# Side-chain substitutions in a minibinder against a Rhodoblastus DUF6165 family protein

Our target was a DUF6165 family protein from Rhodoblastus.

Target sequence: MEARALRLPTAAPGDAFAVTIPVSVGELIDKITILSLKTQRVRNVQKRLMAAQELALLHEAVGPMRAADATGEIAALAARLEVVNGALWDVEDSLRAMERAGDFGAGFVEAARKVYRFNNERARLKNAVNAAVGCVLMEVKEHPDY

Starting binder sequence: MKAKVKSLIQRMKAVYKQPKVYMMVKELDKMVDDPELDNQFLIAILNFIVNVVLPTVVKKGDTGGVDEYREEAKELIKQLEAL

Co-folded model of the target and the binder:
């Protein structure tokens, strides 16, 4: 086990290796679902703890958007996205195992096709989140302009 | 020892409801249920509580129980290191 802990993503203010960039809410939700999977599935405990810390940070950042999700539409899309990312994790694990074994038969081809199909669904769900957030924000803005 | 660490995490989960803190404690609760956890992993979880979770509680303006949980976590670390 690595003796040295990776401390760079501690989220400390003024950390020279942390930057802020604009991202879509769909991209942010996608990252949250992946971090959730990492906290459960990554073998290395320090990496799981780092993922848990980042997850808590991002979950706090989306707090206002979640509070504004009155219909629960965004929450439902996020849950579906987590299912798709979990399935991708499993299929990609299978592909890596088959690669290590030199097994490029019908099972490998089927797994590769699943990666393609799941990534298409993942993209669709991210776009649906962005559309749902856009609709909510535009509706609120129109009311105050009235 | 796992049971004692689980008990600490569960009590913190019941007390600290600030969303960031609650999320971290909830993820620790899941991790401690892993049957493959060994004593070094438990020590890593306890150090995370002492050095990350509890300081975050204080930053969020909640000091209830922090000193007691910190001392309990440190004592559990000592007991685990003695094994």
């Amino acid at each position: 086990m690595e003796a040295r802990a990776l401390r760079l993503p501690t989220a400390a203010p003024g950390d020279a290796f942390a930057v802020t960039i604009p991202v879509s809410v769909g991209e942010l939700i996608d990252k949250i679902t992946i971090l959730s999977l990492k906290t459960q599935r990554v073998r290395n405990v320090q990496k799981r703890l780092m993922a848990a810390q980042e997850l808590a940070l991002l979950h706090e950042a989306v707090g206002p958007m979640r509070a504004a999700d009155a219909t629960g539409e965004i929450a439902a899309l996020a849950a579906r996205l987590e299912v798709v990312n979990g399935a991708l994790w499993d299929v990609e694990d299978s592909l890596r195992a088959m690669e290590r074994a030199g097994d490029f038969g019908a099972g490998f081809v089927e797994a590769a096709r699943k990666v393609y199909r799941f990534n298409n669904e993942r993209a669709r769900l991210k776009n649906a989140v962005n559309a749902a957030v856009g609709c909510v924000l535009m509706e609120v803005k129109e009311h105050p302009d009235y | 020892m796992k049971a004692k660490v689980k008990s600490l995490i569960q009590r913190m989960k019941a007390v600290y409801k600030q969303p960031k803190v609650y999320m971290m404690v909830k993820e620790l609760d899941k991790m401690v249920d892993d049957p493959e956890l060994d004593n070094q992993f438990l020590i890593a979880i306890l150090n995370f509580i002492v050095n990350v979770v509890l300081p975050t509680v204080v930053k969020k303006g909640d000091t209830g129980g922090v000193d007691e949980y910190r001392e309990e976590a440190k004592e559990l670390i000592k007991q685990l290191e003695a094994l």

Every structure and every verdict on binding here was a prediction, untested at the bench.

## 1. M24->F

Following M24->F, the binder was predicted to bind less tightly than the starting design, our first incumbent. M24, in the binder's second helix, had rested against target A56, and the mutant could not be placed reliably on the target. Perhaps a rigid ring fitted poorly where flexible methionine had lain. The incumbent stayed.

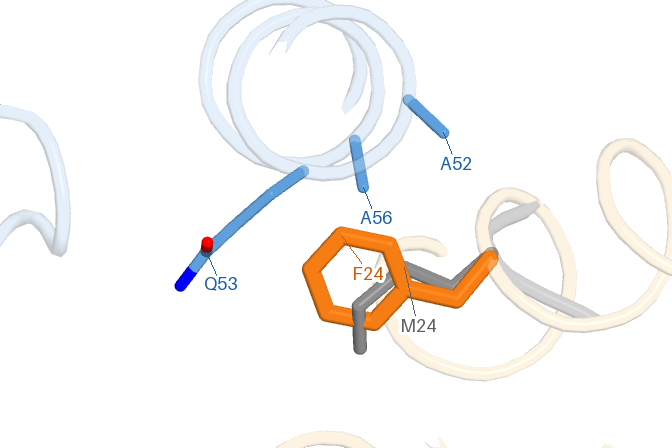
M24->F is laid onto the earlier pose, with the old side chain gray, the new one orange, and target A52, Q53 and A56 blue. Each close-up shows one of several predicted models, with close polar atoms joined by dashes; a bond that most other predictions lack is treated as absent in the text.

## 2. K30->Y

With K30->Y, the modelled grip on the target was worse. K30, also in the binder's second helix, had only grazed target Q40, yet tyrosine left no dependable pose. So faint a contact did not explain the loss. Lysine was kept.

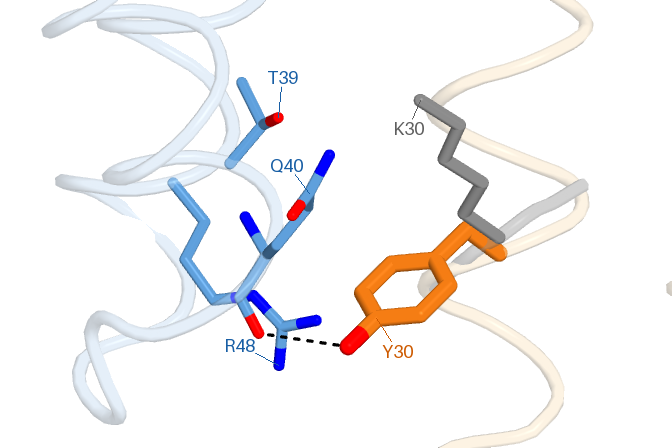
K30->Y is shown beside target T39, Q40 and R48.

## 3. M31->D

Assessed for binding, the M31->D mutant was predicted to be weaker than the incumbent. From the second helix, binder M31 had lain against target T39, R48 and L49; with aspartate, no convincing complex emerged. An acid near an arginine might have sounded attractive, but short, charged aspartate probably could not replace methionine's nonpolar packing.

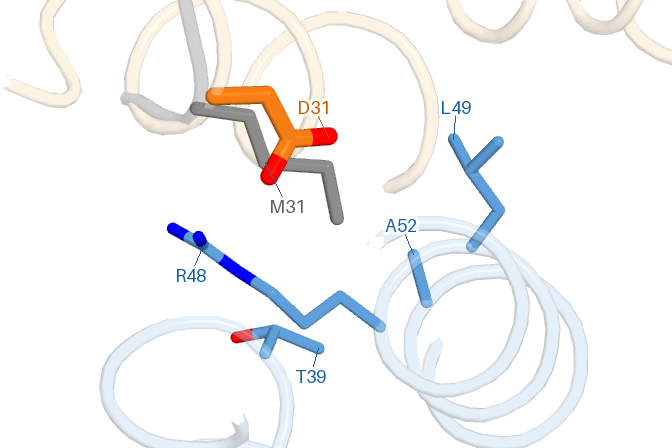
M31->D is laid onto the earlier pose near target T39, R48, L49 and A52.

## 4. M31->A and L37->Q

For M31->A with L37->Q, the forecast was a probable impairment of binding. Alanine removed most of the side chain that had reached target T39, R48 and L49, while L37, in a binder loop, had made no lasting contact. The mutant's placement was uncertain. Lost methionine packing would fit this result and the previous one, although the loop substitution could also have contributed. Neither was kept.

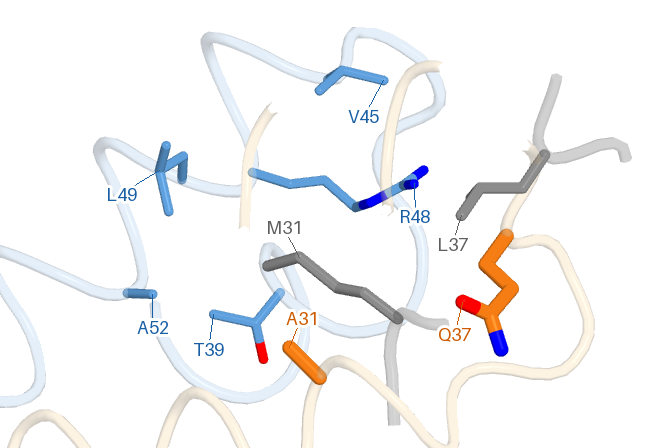
M31->A and L37->Q are shown with target T39, V45, R48, L49 and A52.

## 5. E27->T

When E27->T was introduced, predicted binding improved greatly. In the binder's second helix, E27 had hydrogen-bonded to target T39 and leaned on T39, A52 and L55. Threonine kept the packing against T39 and A52 but gave up the rest, and binder K30 settled against target Q40.

Why might losing a hydrogen bond have been worthwhile? Glutamate had held a charge against a largely nonpolar patch, where shedding water is costly. Compact, neutral threonine plausibly avoided that cost. This mutant became the incumbent.

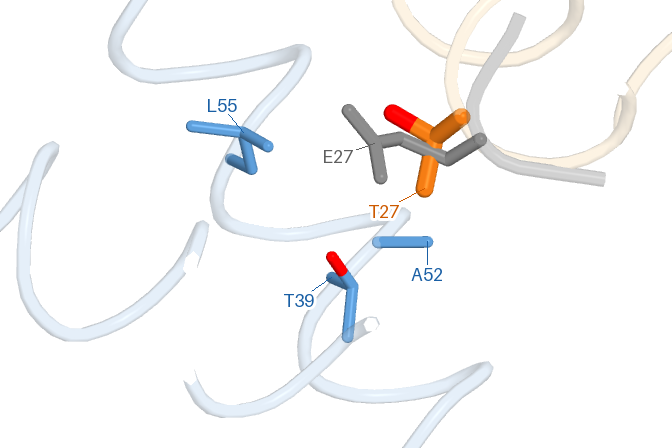
E27->T is shown against target T39, A52 and L55.

## 6. D34->P and F48->Y

Following D34->P and F48->Y, the binder was expected to bind about as tightly as the incumbent. Proline in the binder's loop removed the salt bridge from D34 to target R48. In the third helix, binder F48 had covered target L49 and Q53, whereas tyrosine met only L49. Binder M31 also lost touch with target T39, and binder V52 with target Q53. These losses did not explain the even result, and the incumbent stayed.

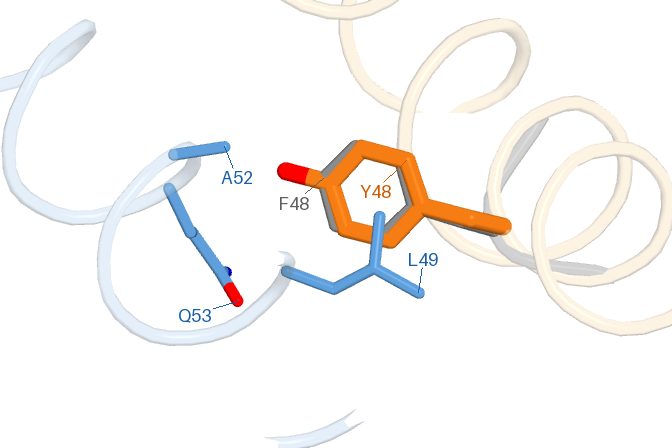
F48->Y is shown with target L49, A52 and Q53.

## 7. M23->K

With M23->K, the predicted grip was far worse. M23, in the binder's second helix, had nestled against target L55, A56 and H59, and the mutant found no trustworthy pose. Lysine resembles methionine in being long and flexible, so the likely trouble was its charged tip at a site suited to nonpolar packing.

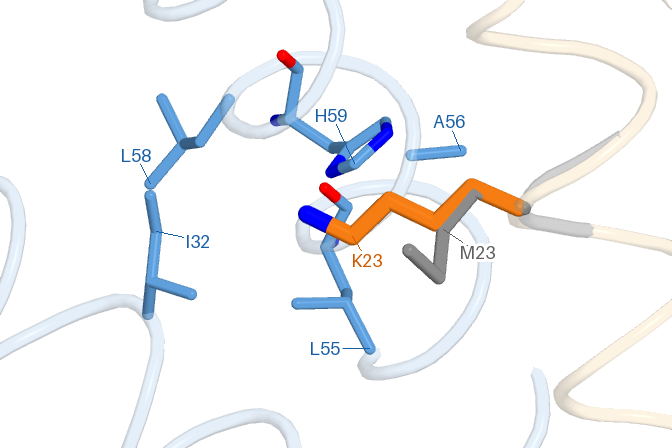
M23->K is laid onto the earlier pose among target I32, L55, A56, L58 and H59.

## 8. F48->I

For the F48->I mutant, computed binding was far weaker than the incumbent's. The ring of binder F48 had spanned target L49 and Q53; with isoleucine, the complex could not be modelled with confidence. Since tyrosine had been tolerated, albeit alongside another substitution, this position seemed to need a broad aromatic face more than hydrophobicity alone.

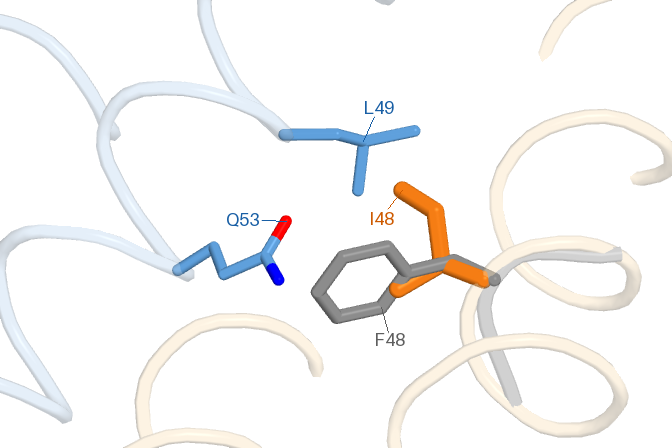
F48->I is laid onto the earlier pose beside target L49 and Q53.

## 9. K20->R and V57->A

For K20->R with V57->A, the prediction was a probable improvement in binding. K20, early in the binder's second helix, had lain along target A56, L57 and E60. Arginine preserved that packing and added a salt bridge to target E60. Binder position 57, in the third helix, had no persistent target contact before or after, and binder K30 lost its packing against target Q40.

The new bridge was the likeliest explanation, though neither substitution was tested alone. Both passed into the new incumbent.

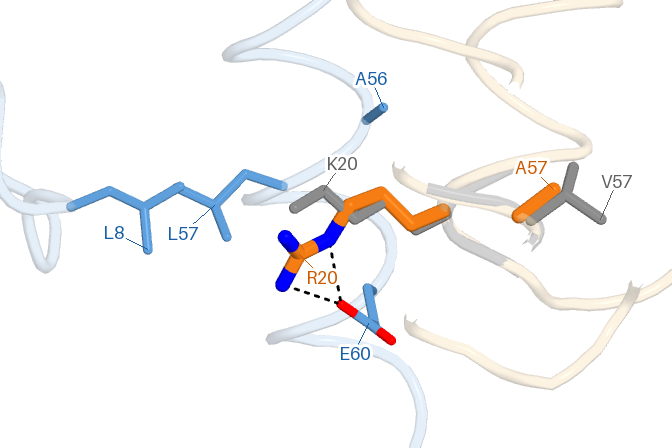
K20->R and V57->A are shown with target L8, A56, L57 and E60.

## 10. D34->E and F48->W

When D34->E and F48->W entered the incumbent, modelled binding improved. Glutamate maintained the binder loop's salt bridge to target R48. Tryptophan still covered target L49 and Q53 and also reached A52, while binder M24 gained contact with target Q53.

A larger ring covering more of the target helix fitted the apparent aromatic preference, but the longer acid might have helped too. The pair was carried forward in the new incumbent.

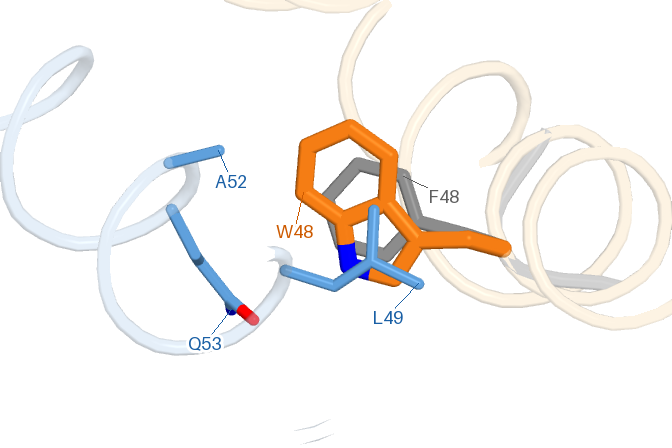
F48->W is shown against target L49, A52 and Q53.

## 11. Q18->N and M23->K

Following Q18->N and M23->K, the binder was predicted to bind far less tightly. Q18, in a binder loop, had hydrogen-bonded to target E60, and binder M23 had sat against target L55, A56 and H59. No reliable pose remained. Because M23->K had already been very damaging alone, it could have accounted for this result, leaving the effect of the shorter amide unknown.

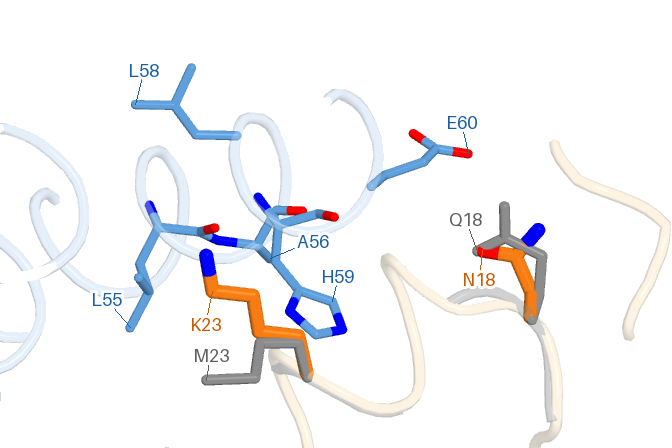
M23->K and Q18->N are laid onto the earlier pose near target L55, A56, L58, H59 and E60.

## 12. M24->V

With M24->V, the computed grip was far worse than the incumbent's. Binder M24 had pressed against target Q53 and A56, but valine merely brushed those residues and A52. Other contacts rearranged: binder M31 traded target L49 for T39, binder W48 traded target A52 for M50, and binder V52 left target Q53.

Short, branched valine and bulky phenylalanine had now both fared poorly here, suggesting that methionine supplied a useful combination of reach and flexibility.

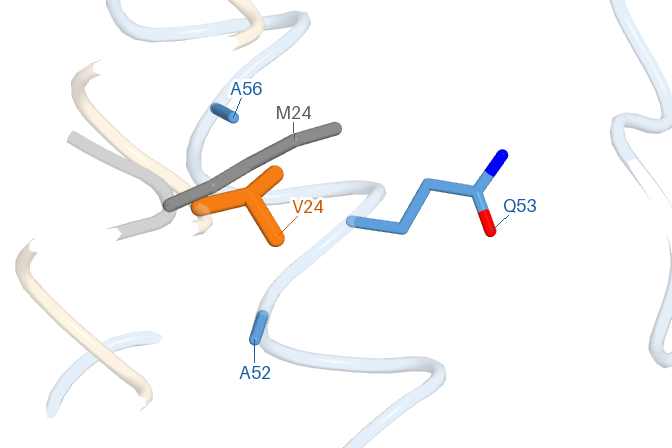
M24->V is shown with target A52, Q53 and A56.

## 13. R20->L

Assessed against the target, the R20->L mutant was expected to bind less strongly than the incumbent. Leucine retained the packing along target A56, L57 and E60 but could not form the salt bridge. Binder M24 also lost target A56, and binder V52 lost target Q53. This supported the idea that arginine offered a well-placed charge as well as packing, and arginine stayed.

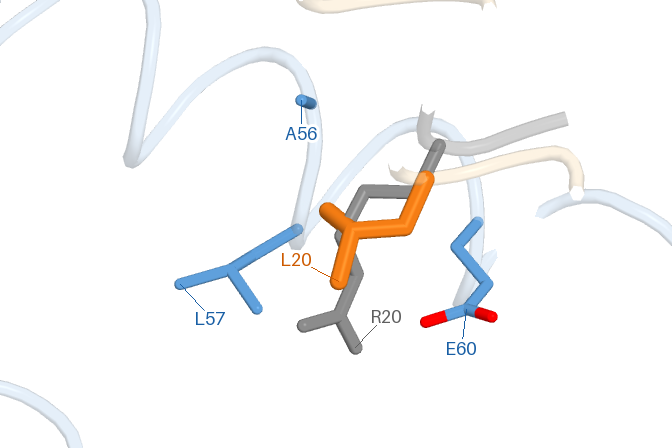
R20->L is shown beside target A56, L57 and E60.

## 14. T27->W

For T27->W, the modelled verdict was a probable impairment of binding, and a large one. Binder T27 had fitted against target T39 and A52; tryptophan met T39, Q40 and L55 instead. Meanwhile, binder M23 lost target L55, and binder M24 lost target Q53 and A56. The big ring apparently made its contacts at its neighbours' expense. Together with the glutamate comparison, this argued for a small side chain here.

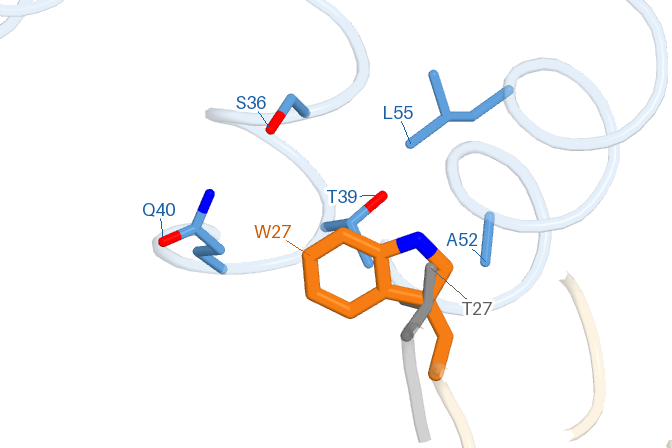
T27->W is shown among target S36, T39, Q40, A52 and L55.

## 15. M23->S and K60->N

When M23->S and K60->N were introduced, predicted binding declined sharply. Serine held none of methionine's contacts with target L55, A56 and H59. In the binder's third helix, asparagine lost the salt bridge from K60 to target E60 and made no stable contact in return. The binder shifted on the target, and its M24 parted from target Q53. With nonpolar packing and a charge pair removed together, the blame could not be divided.

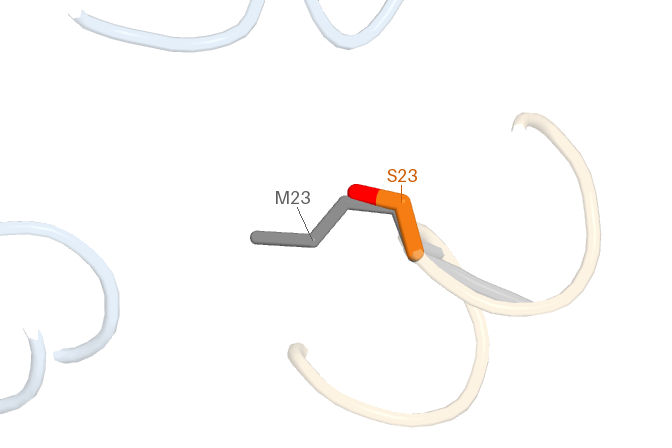
M23->S is shown with the old binder laid onto the new pose and no target residue close enough to draw.

## 16. R20->W and K60->R

Following R20->W and K60->R, the binder was expected to bind far less tightly than the incumbent. Binder R20 and K60 had both formed salt bridges to target E60, and the mutant had no credible placement. Arginine preserved the charge at position 60, whereas tryptophan replaced the charge at position 20 with rigid bulk. That made tryptophan the likelier culprit, although the pairing left this unproven. The incumbent stayed.

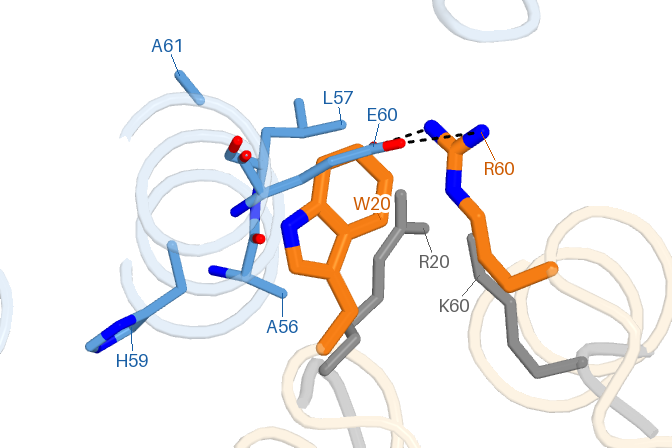
R20->W and K60->R are shown with target A56, L57, H59, E60 and A61.

## The final design and the target's preferences

The best design overall was mutant 10, carrying K20->R, E27->T, D34->E, F48->W and V57->A. Its predicted binding was far better than that of the starting design, and its interface was modelled with confidence.

Final binder sequence: MKAKVKSLIQRMKAVYKQPRVYMMVKTLDKMVDEPELDNQFLIAILNWIVNVVLPTAVKKGDTGGVDEYREEAKELIKQLEAL

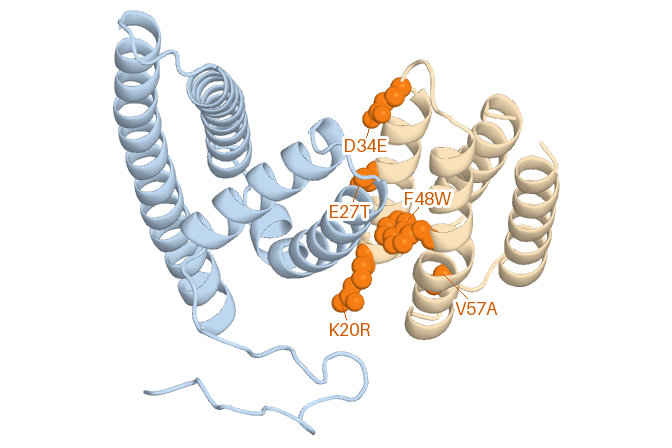
The whole final complex is shown with the target pale blue, the binder pale orange, and side chains that differ from the start as orange spheres.

So what did this target want? The predictions favored nonpolar packing from the binder's second and third helices onto a helical target surface. That meant methionine at binder position 23 against target L55, A56 and H59, at 24 against target Q53 and A56, and at 31 against target R48 and L49. They also favored small, neutral threonine at binder position 27, facing target T39 and A52, and an aromatic ring at 48, where the best design laid tryptophan over target L49, A52 and Q53. Binder P19, F41, A44 and V52 added packing but were never varied.

At the edges, the predictions favored complementary charges. Arginine at binder position 20 paired with target E60, joined by binder K60 and a hydrogen bond from Q18, neither of which was tested alone. Binder E34 paired with target R48, although one mutant lacking a bridge there held level.

The choices to avoid, on these predictions, were charge in the nonpolar patches at binder positions 23, 27 and 31, bulk at 27, a rigid ring or short branched chain at 24, and loss of the ring at 48 or the positive charge at 20. Trimming the methionines at 23 and 31 also looked unfavorable, though that evidence came only from paired substitutions.